Swapping side chains in an antibody Fv against a DUF302 protein

The target was a DUF302 domain-containing protein from Exiguobacterium.

Target sequence: MFDYTVTSHHDLDRVMTQLKQALSEASFGVLWEFDLAKKFEEKELSFAENYHILEVCQPKEAHRVVSHDLRAGYFLPCKIVVYTEDGQTKIGMPKPTALMDLADEAALQTVAEEVEHTLRHVIDQSAQ

Starting Fv: VH: QVQLQESGPGLVKPSQTLSLTCSFSGFLFKSGAIAVGWIRQPSGKGLEWLAYIFYDDEKEYNPSLKSRLTISKDTSKNQVSLKITSVTAADTAVYFCARRLLFYIDYWGQGTLVTVSS VL: DIQMTQSTSSLSASVGDRVTITCRASQRLFGRVAWYQQKPGKAVKLLIYYGDRLQSGVPSRFSGSGSGTDYTLTISSLQQEDFATYFCQQNSSDPPTFGQGTKLEIK

Computed backbone of the complex, before any changes:
């Protein structure tokens, strides 16, 4: 499975607030946030769910990995998505380890494992 | 395989500069994920991180000691050095060289005892 | 600085016992915890990284767990060579900091 996805019993706004707090505590910055459902509405495309995309970065980790291999930037920044499905809020990400398998580089896999472990903790705590 | 060996003076007089050298082997000091650094342990006390250096010469110091610490490297000799100025009895400790992979220390040296005594 | 507290400084146990050593952080760590084993006259050894991952070459009787502020090292069946001092370390925030250690002694 390429993804790590959890379900929360809280509404999306509360999950978003908890996610941003946990990211900040973990030294991840939110570089960009995009409300995709709002964009669909602006383009008159019907879409029933809330859907937020966040791009997040731990600057020291990003610096170390890109300094090792410039191609690592193809997979940065990390992406977290918060959306509604069947009346529930979901938080998910593509697993960094699944993405770095494509690069076939041991040093990138080590970084991906650490980032993935940290972000799993962030996601889990954001859902509670 | 990965080995780190500390070399130090054993005995240093108060107010002098303590100089330590770590010689390492079994890995290339070229990855941005790797740092080499120093941790110390005073007798009967906990571990205290001192400094790290990366291959690109980026340095991190313990803020409480930063004014007295200088870390440097000689990549041609596979060596990392630490200087601590103006030593006192409080600097008596076992000094460990350590390799950091990303955020954790995966290899340590055996440590070298440095005693500060007049 | 993040304070790491090992509430037990010394623990007595027998060979074959299950031993649990705990570490509490002053703020959430997000799994950024390592556990080390220290024996006199020997290099310190990494046991567990990322809170729950076993380092290569470490026996499977060692395991790590925890989340948030609370982390645990477990030895499922204590062996003679496991009598040592154990330290936790956080690497979530600079400076990296260590617990004060838990000395595991023969009962």
């Amino acid at each position: 499975m390429f993804d790590y996805t959890v379900t929360s019993h809280h509404d999306l706004d509360r999950v978003m607030t908890q996610l941003k707090q946990a990211l900040s505590e973990a030294s991840f910055g939110v570089l960009w946030e995009f409300d995709l459902a709002k964009k669909f509405e602006e383009k008159e495309l019907s879409f029933a769910e809330n859907y937020h995309i966040l791009e997040v970065c731990q600057p020291k980790e990003a610096h170390r990995v890109v300094s090792h291999d410039l191609r690592a930037g193809y997979f940065l920044p990390c992406k977290i998505v918060v959306y509604t499905e069947d009346g529930q809020t979901k938080i998910g990400m593509p697993k960094p380890t699944a993405l770095m398998d494509l690069a076939d580089e041991a040093a990138l896999q080590t970084v991906a494992e650490e980032v993935e472990h940290t972000l799993r903790h962030v996601i889990d705590q954001s859902a509670q | 395989q990965v080995q780190l060996q500390e070399s130090g003076p054993g005995l240093v007089k108060p107010s002098q500069t303590l100089s330590l050298t770590c010689s390492f082997s079994g890995f290339l000091f070229k990855s941005g994920a790797i740092a080499v650094g120093w941790i110390r342990q005073p007798s009967g006390k906990g571990l205290e991180w001192l400094a790290y250096i990366f291959y690109d010469d980026e340095k991190e110091y313990n803020p409480s000691l930063k004014s007295r610490l200088t870390i440097s490297k000689d990549t041609s000799k596979n060596q990392v050095s630490l200087k601590i100025t103006s030593v006192t009895a409080a600097d008596t400790a076992v000094y460990f060289c350590a390799r950091r992979l990303l955020f954790y220390i995966d290899y340590w040296g055996q440590g070298t005892l440095v005693t500060v005594s007049s | 600085d993040i304070q790491m507290t090992q509430s037990t400084s010394s623990l007595s146990a027998s060979v074959g016992d299950r031993v649990t050593i705990t570490c509490r952080a002053s703020q959430r760590l997000f799994g950024r915890v390592a556990w080390y084993q220290q024996k006199p006259g020997k290099a310190v050894k990494l046991l567990i990284y990322y809170g729950d991952r076993l380092q290569s070459g470490v026996p499977s009787r060692f395991s790590g767990s925890g989340s948030g502020t609370d982390y645990t090292l477990t030895i499922s069946s204590l062996q003679q060579e496991d009598f040592a001092t154990y330290f936790c370390q956080q690497n979530s925030s600079d400076p990296p900091t260590f617990g004060q250690g838990t000395k595991l002694e023969i009962k």

All structures and outcomes here were predicted by computation rather than measured, and real binding may differ.

The first design carried L:p.Arg32Met in CDR-L1 (H: and L: mark the binder's heavy and light chains, each numbered sequentially, and target residues have no prefix). The arginine had hydrogen-bonded to the Ala26 backbone and to Thr118, against which it also rested. In silico, the swap lowered affinity. No reliable pose emerged, but methionine probably could not replace the arginine's hydrogen bonds.

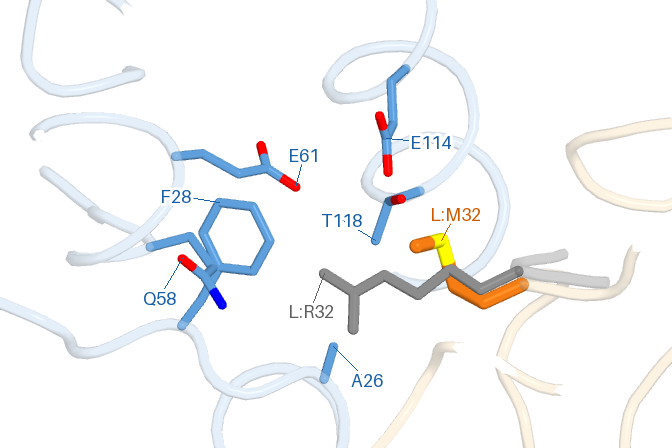
L:p.Arg32Met overlaid on the earlier pose near Ala26, Glu114 and Thr118, with the old side chain gray, the new one orange and target residues blue. The close-ups each come from a single predicted structure, whose polar contacts are dashed; only those that persist from model to model count as bonds in the text.

In CDR-H3, H:p.Leu102Gly replaced a leucine that lay against Thr110, Val111 and Glu114. Our model estimated that this diminished binding. The variant's placement was uncertain, though glycine would be expected to give up that packing and loosen the loop.

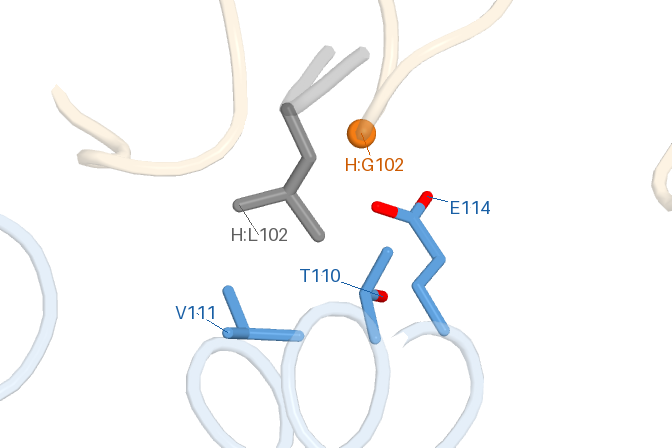
H:p.Leu102Gly beside Thr110, Val111 and Glu114.

H:p.Gly32Ser changed a CDR-H1 glycine that grazed Arg64 and His68. With serine in place, the binder was predicted to underperform the current lead, still the starting design. There was no dependable pose, so contacts could not explain why this small polar side chain fared worse.

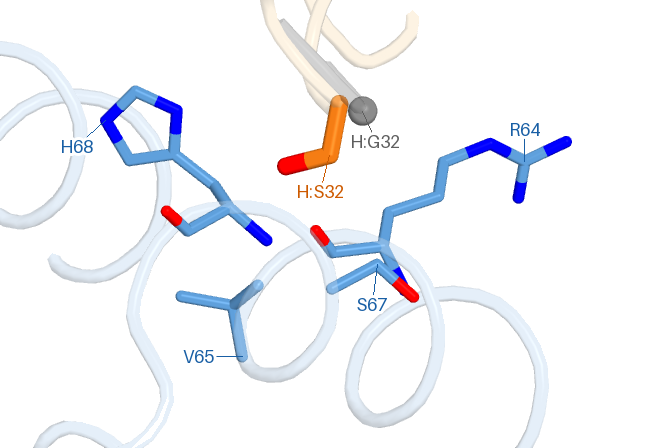
H:p.Gly32Ser overlaid on the earlier pose near Arg64, Val65 and His68.

In CDR-L3, L:p.Ser92Asn replaced a serine that only brushed Ser27. The computed effect on binding was strongly favorable, and this design became the current lead. L:Asn92 hydrogen-bonded to the Glu25 backbone, while L:Phe30 lost its packing against Gln125. The longer amide side chain probably brought a donor within reach of the backbone carbonyl.

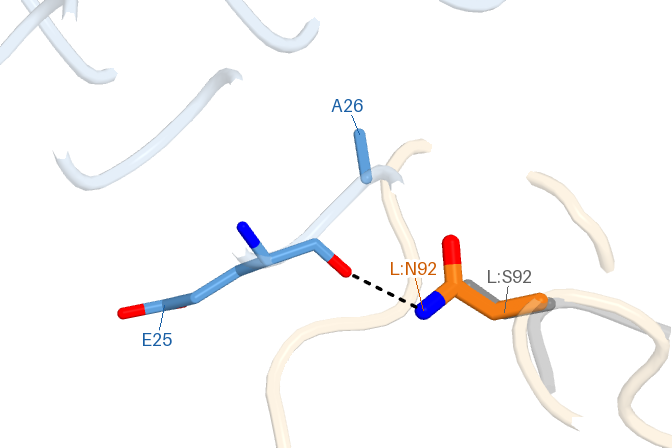
L:p.Ser92Asn beside Glu25 and Ala26.

L:p.Phe30Trp altered a CDR-L1 ring nestled among Ala22, Glu25, Ala26, His121 and Val122. When binding was modelled, the result was a large loss relative to the current lead. The model could not place this variant with confidence; tryptophan may have been too bulky for a site that accommodated phenylalanine.

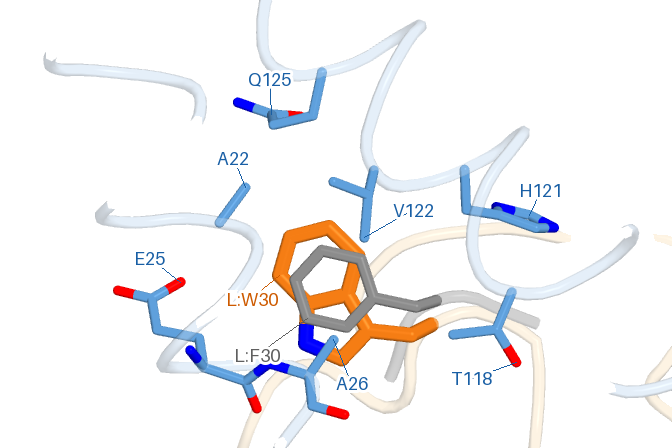
L:p.Phe30Trp among Ala22, Glu25, Ala26, His121 and Val122.

L:p.Asn92Trp exchanged the asparagine bonded to the Glu25 backbone for an aromatic residue. In silico, affinity fell sharply. The pose was unresolved, but a large, rigid indole seemed unlikely to reproduce the amide's hydrogen-bond geometry.

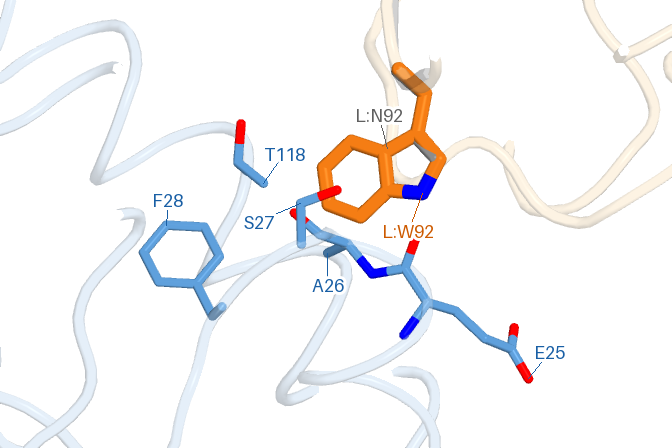
L:p.Asn92Trp overlaid on the earlier pose near Glu25, Ala26, Ser27 and Phe28.

H:p.Ser31Asn changed a CDR-H1 serine that had no consistent contact with the target. Our model estimated that binding was essentially unchanged, and the swap was not kept. Asparagine found no lasting partner either, suggesting that this side chain contributed little to the interface.

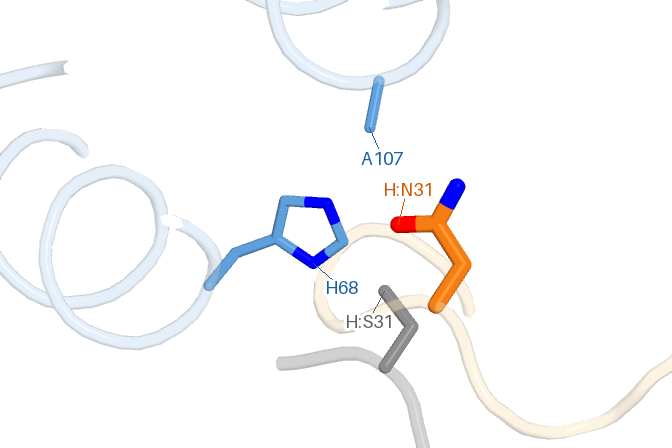
H:p.Ser31Asn shown with His68 and Ala107.

L:p.Asn92Asp put a carboxylate in place of the amide that bonded to the Glu25 backbone. With aspartate there, the modelled binder fell far behind the current lead. It had no trustworthy pose, but chemistry offered a likely reason. Although similar in size to asparagine, charged aspartate cannot donate a hydrogen bond from its side chain, and Glu25 may also have repelled it.

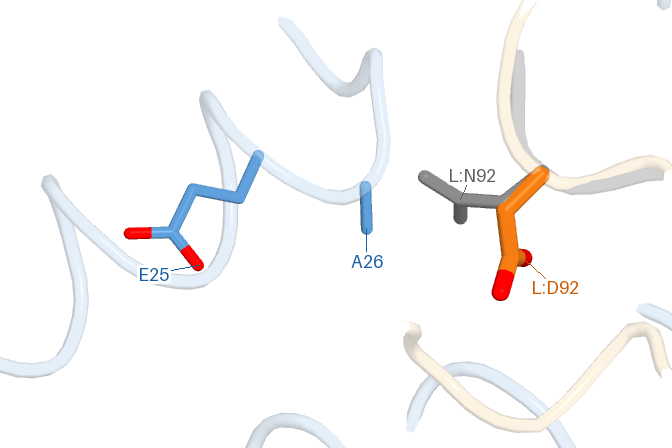
L:p.Asn92Asp overlaid on the earlier pose near Glu25 and Ala26.

L:p.Arg32Lys revisited the arginine that, in the current lead, formed a salt bridge with Glu114 alongside its contacts with Ala26 and Thr118. The predicted effect on binding was detrimental. Lysine kept the salt bridge and the Thr118 packing, and L:Phe30 regained Gln125, but the hydrogen bonds to the Ala26 backbone and Thr118 disappeared. Positive charge alone apparently could not stand in for arginine's branched group of donors.

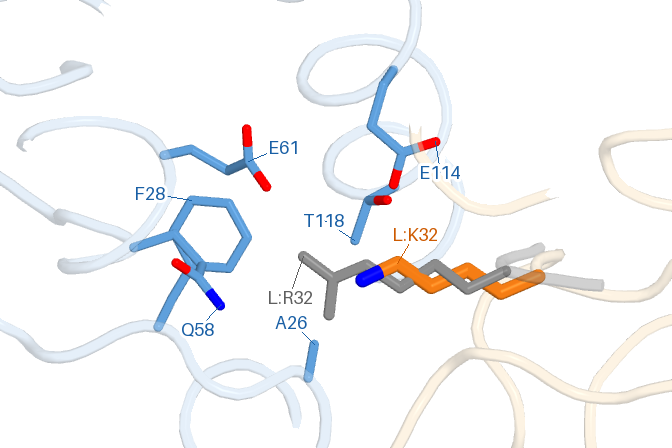
L:p.Arg32Lys beside Ala26, Glu114 and Thr118.

H:p.Phe103Leu replaced a CDR-H3 ring resting on Glu61 and Glu114. When binding was computed, the result was rough parity with the current lead, so phenylalanine stayed. Leucine packed only against Glu114, while L:Phe30 picked up Gln125 and L:Arg53 settled against His117. Either the Glu61 contact mattered little or these gains may have offset its loss.

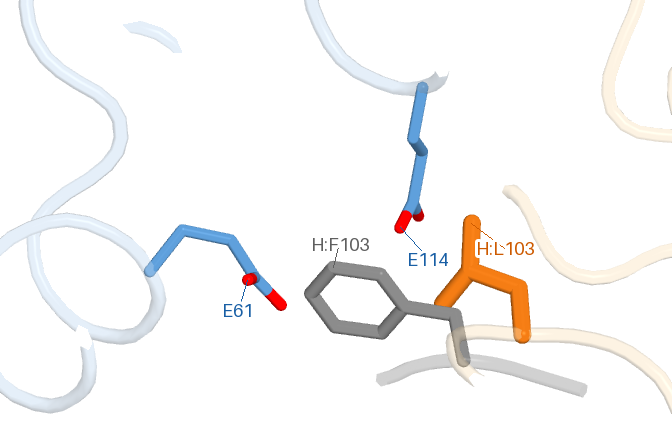
H:p.Phe103Leu beside Glu61 and Glu114.

In CDR-H2, H:p.Phe54Leu changed a ring that lay against Arg64. In silico, the swap reduced affinity. Leucine made no persistent target contact, although L:Phe30 again reached Gln125. A flat aromatic face probably suited the arginine better than a shorter, branched side chain did.

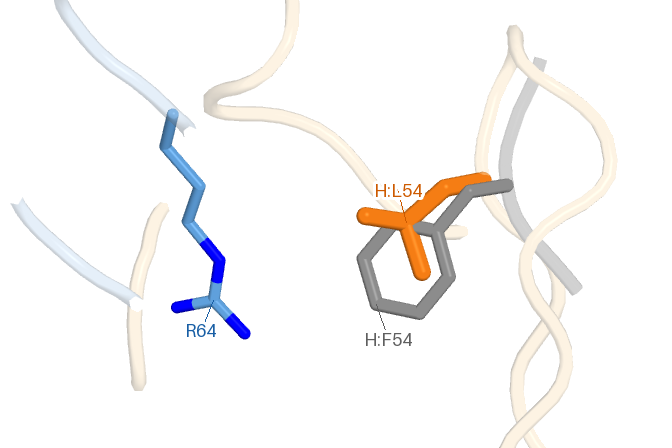
H:p.Phe54Leu shown with Arg64.

L:p.Asn92Ile placed a nonpolar residue where asparagine had bonded to the Glu25 backbone. Our model estimated that this greatly diminished binding. Isoleucine leaned on Ala26 and L:Tyr50 gained packing with Glu113, but the Glu25 bond was gone, as was the bond from L:Arg32 to the Ala26 backbone. The swap thus seemed to cost a neighbor's hydrogen bond as well as its own.

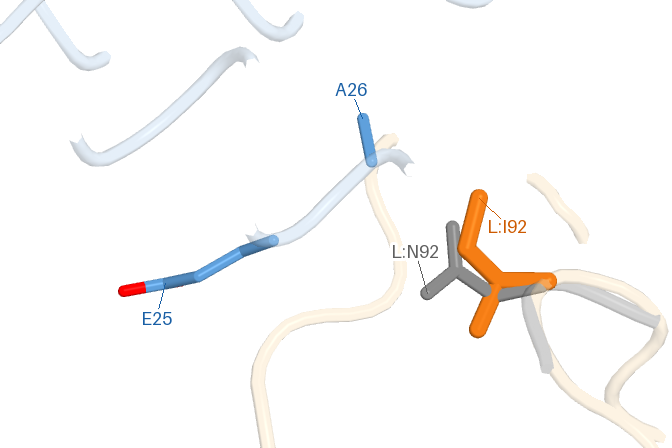
L:p.Asn92Ile beside Glu25 and Ala26.

L:p.Arg32His substituted an imidazole for the group that engaged Ala26, Glu114 and Thr118. With histidine in place, the binder was expected to trail the current lead by a wide margin. Its pose remained uncertain. Being shorter and mostly uncharged at neutral pH, histidine could probably maintain neither the salt bridge nor the arginine's hydrogen bonds.

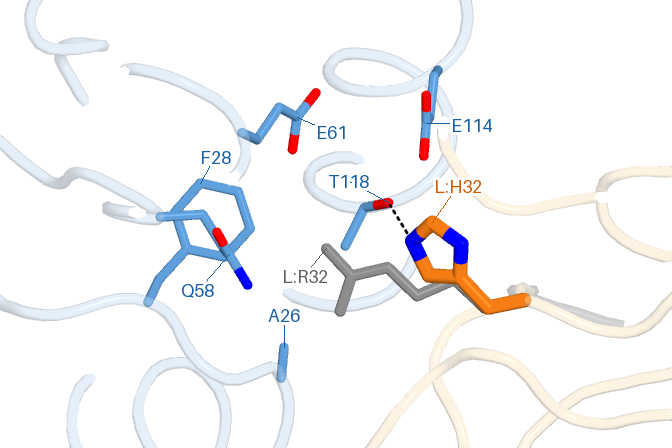
L:p.Arg32His shown with Ala26, Glu114 and Thr118.

In CDR-L2, L:p.Asp52Asn neutralized an aspartate that hydrogen-bonded to His117. The modelled effect on binding was unfavorable. Asparagine merely skimmed His117, while L:Phe30 recovered its Gln125 contact. The charged carboxylate was probably the better hydrogen-bond acceptor for this histidine.

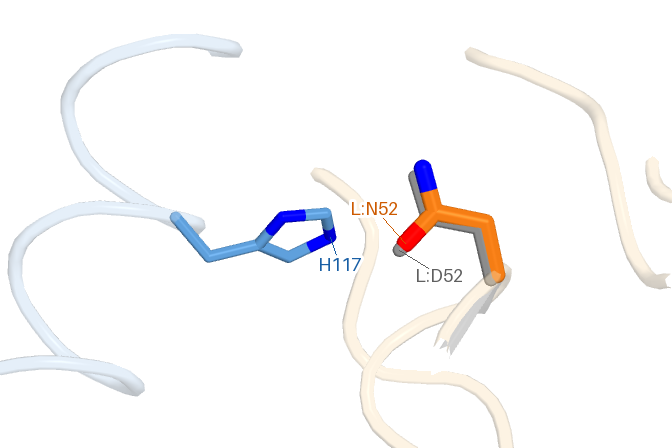
L:p.Asp52Asn beside His117.

H:p.Gly32Phe added an aromatic ring at the CDR-H1 glycine, which in the current lead just reached Arg64. When binding was modelled, the result was a gain, and this design became the current lead, retaining L:Asn92. The ring packed against Arg64, Val65, His68, Ala107, Leu108 and Val111, and L:Tyr50 gained contact with Glu113. Phenylalanine probably covered a largely nonpolar patch that neither glycine nor serine could fill.

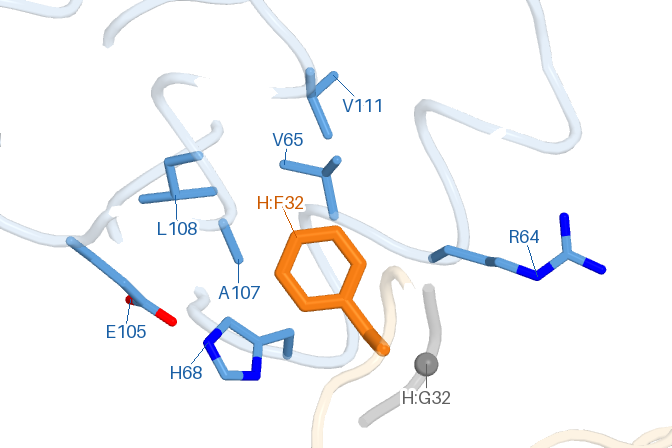
H:p.Gly32Phe among Arg64, Val65, His68, Ala107, Leu108 and Val111.

L:p.Gly31Ser changed a CDR-L1 glycine in faint contact with His121. In silico, affinity dropped below that of the current lead. Serine hydrogen-bonded to His117 and rested on His121, but L:Arg28 lost its hydrogen bond to Gln125 and L:Tyr50 its packing with Glu113. Making room for a side chain may have shifted the loop, at a cost the new contacts did not repay.

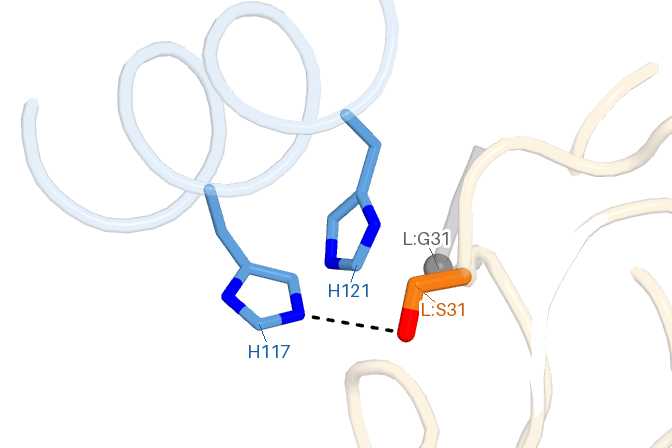
L:p.Gly31Ser beside His117 and His121.

H:p.Ala33Val enlarged a CDR-H1 alanine that had no regular partner on the target. Our model estimated that this boosted binding, and the swap was kept. Valine reached Ala107 and H:Leu102 regained packing against Glu114, although L:Arg28 lost its bond to Gln125. The added methyl groups probably extended the nonpolar contact next to H:Phe32.

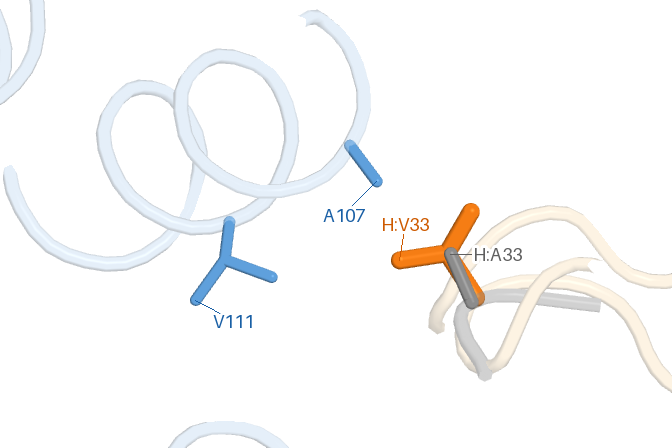
H:p.Ala33Val beside Ala107 and Val111.

The best design overall combined H:p.Gly32Phe/H:p.Ala33Val/L:p.Ser92Asn. It was predicted to bind far better than the start, and its interface was modelled with confidence.

Final Fv: VH: QVQLQESGPGLVKPSQTLSLTCSFSGFLFKSFVIAVGWIRQPSGKGLEWLAYIFYDDEKEYNPSLKSRLTISKDTSKNQVSLKITSVTAADTAVYFCARRLLFYIDYWGQGTLVTVSS VL: DIQMTQSTSSLSASVGDRVTITCRASQRLFGRVAWYQQKPGKAVKLLIYYGDRLQSGVPSRFSGSGSGTDYTLTISSLQQEDFATYFCQQNNSDPPTFGQGTKLEIK

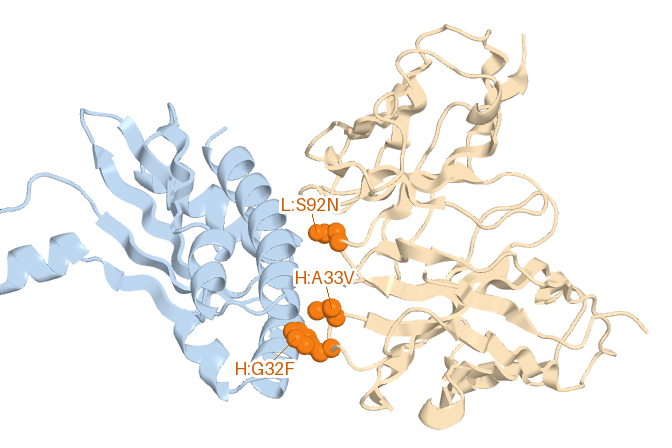
The whole final complex, with the target pale blue, the binder pale orange and side chains that differ from the start as orange spheres.

On the light chain, the predictions favored well-placed polar groups: L:Asn92 for the Glu25 backbone, and L:Arg32 for the Ala26 backbone, Glu114 and Thr118. They also preferred L:Phe30 to a larger ring near Ala22 and Val122, a bare L:Gly31, and an acidic L:Asp52, though its His117 bond was not among the final contacts. Salt bridges from L:Arg28 to Glu25, L:Asp94 to Lys60 and H:Glu60 to Arg64 were present but untested.

On the heavy chain, the predictions favored nonpolar packing: H:Phe32, H:Val33 and H:Leu102 over the surface around Ala107 and Val111, and an aromatic H:Phe54 against Arg64. H:Ser31 and H:Phe103 each tolerated the swap tried. The predictions argued against trimming H:Leu102 or H:Phe54, putting bulky, nonpolar or acidic residues in place of L:Asn92, and assuming that similar size or charge would preserve a hydrogen bond.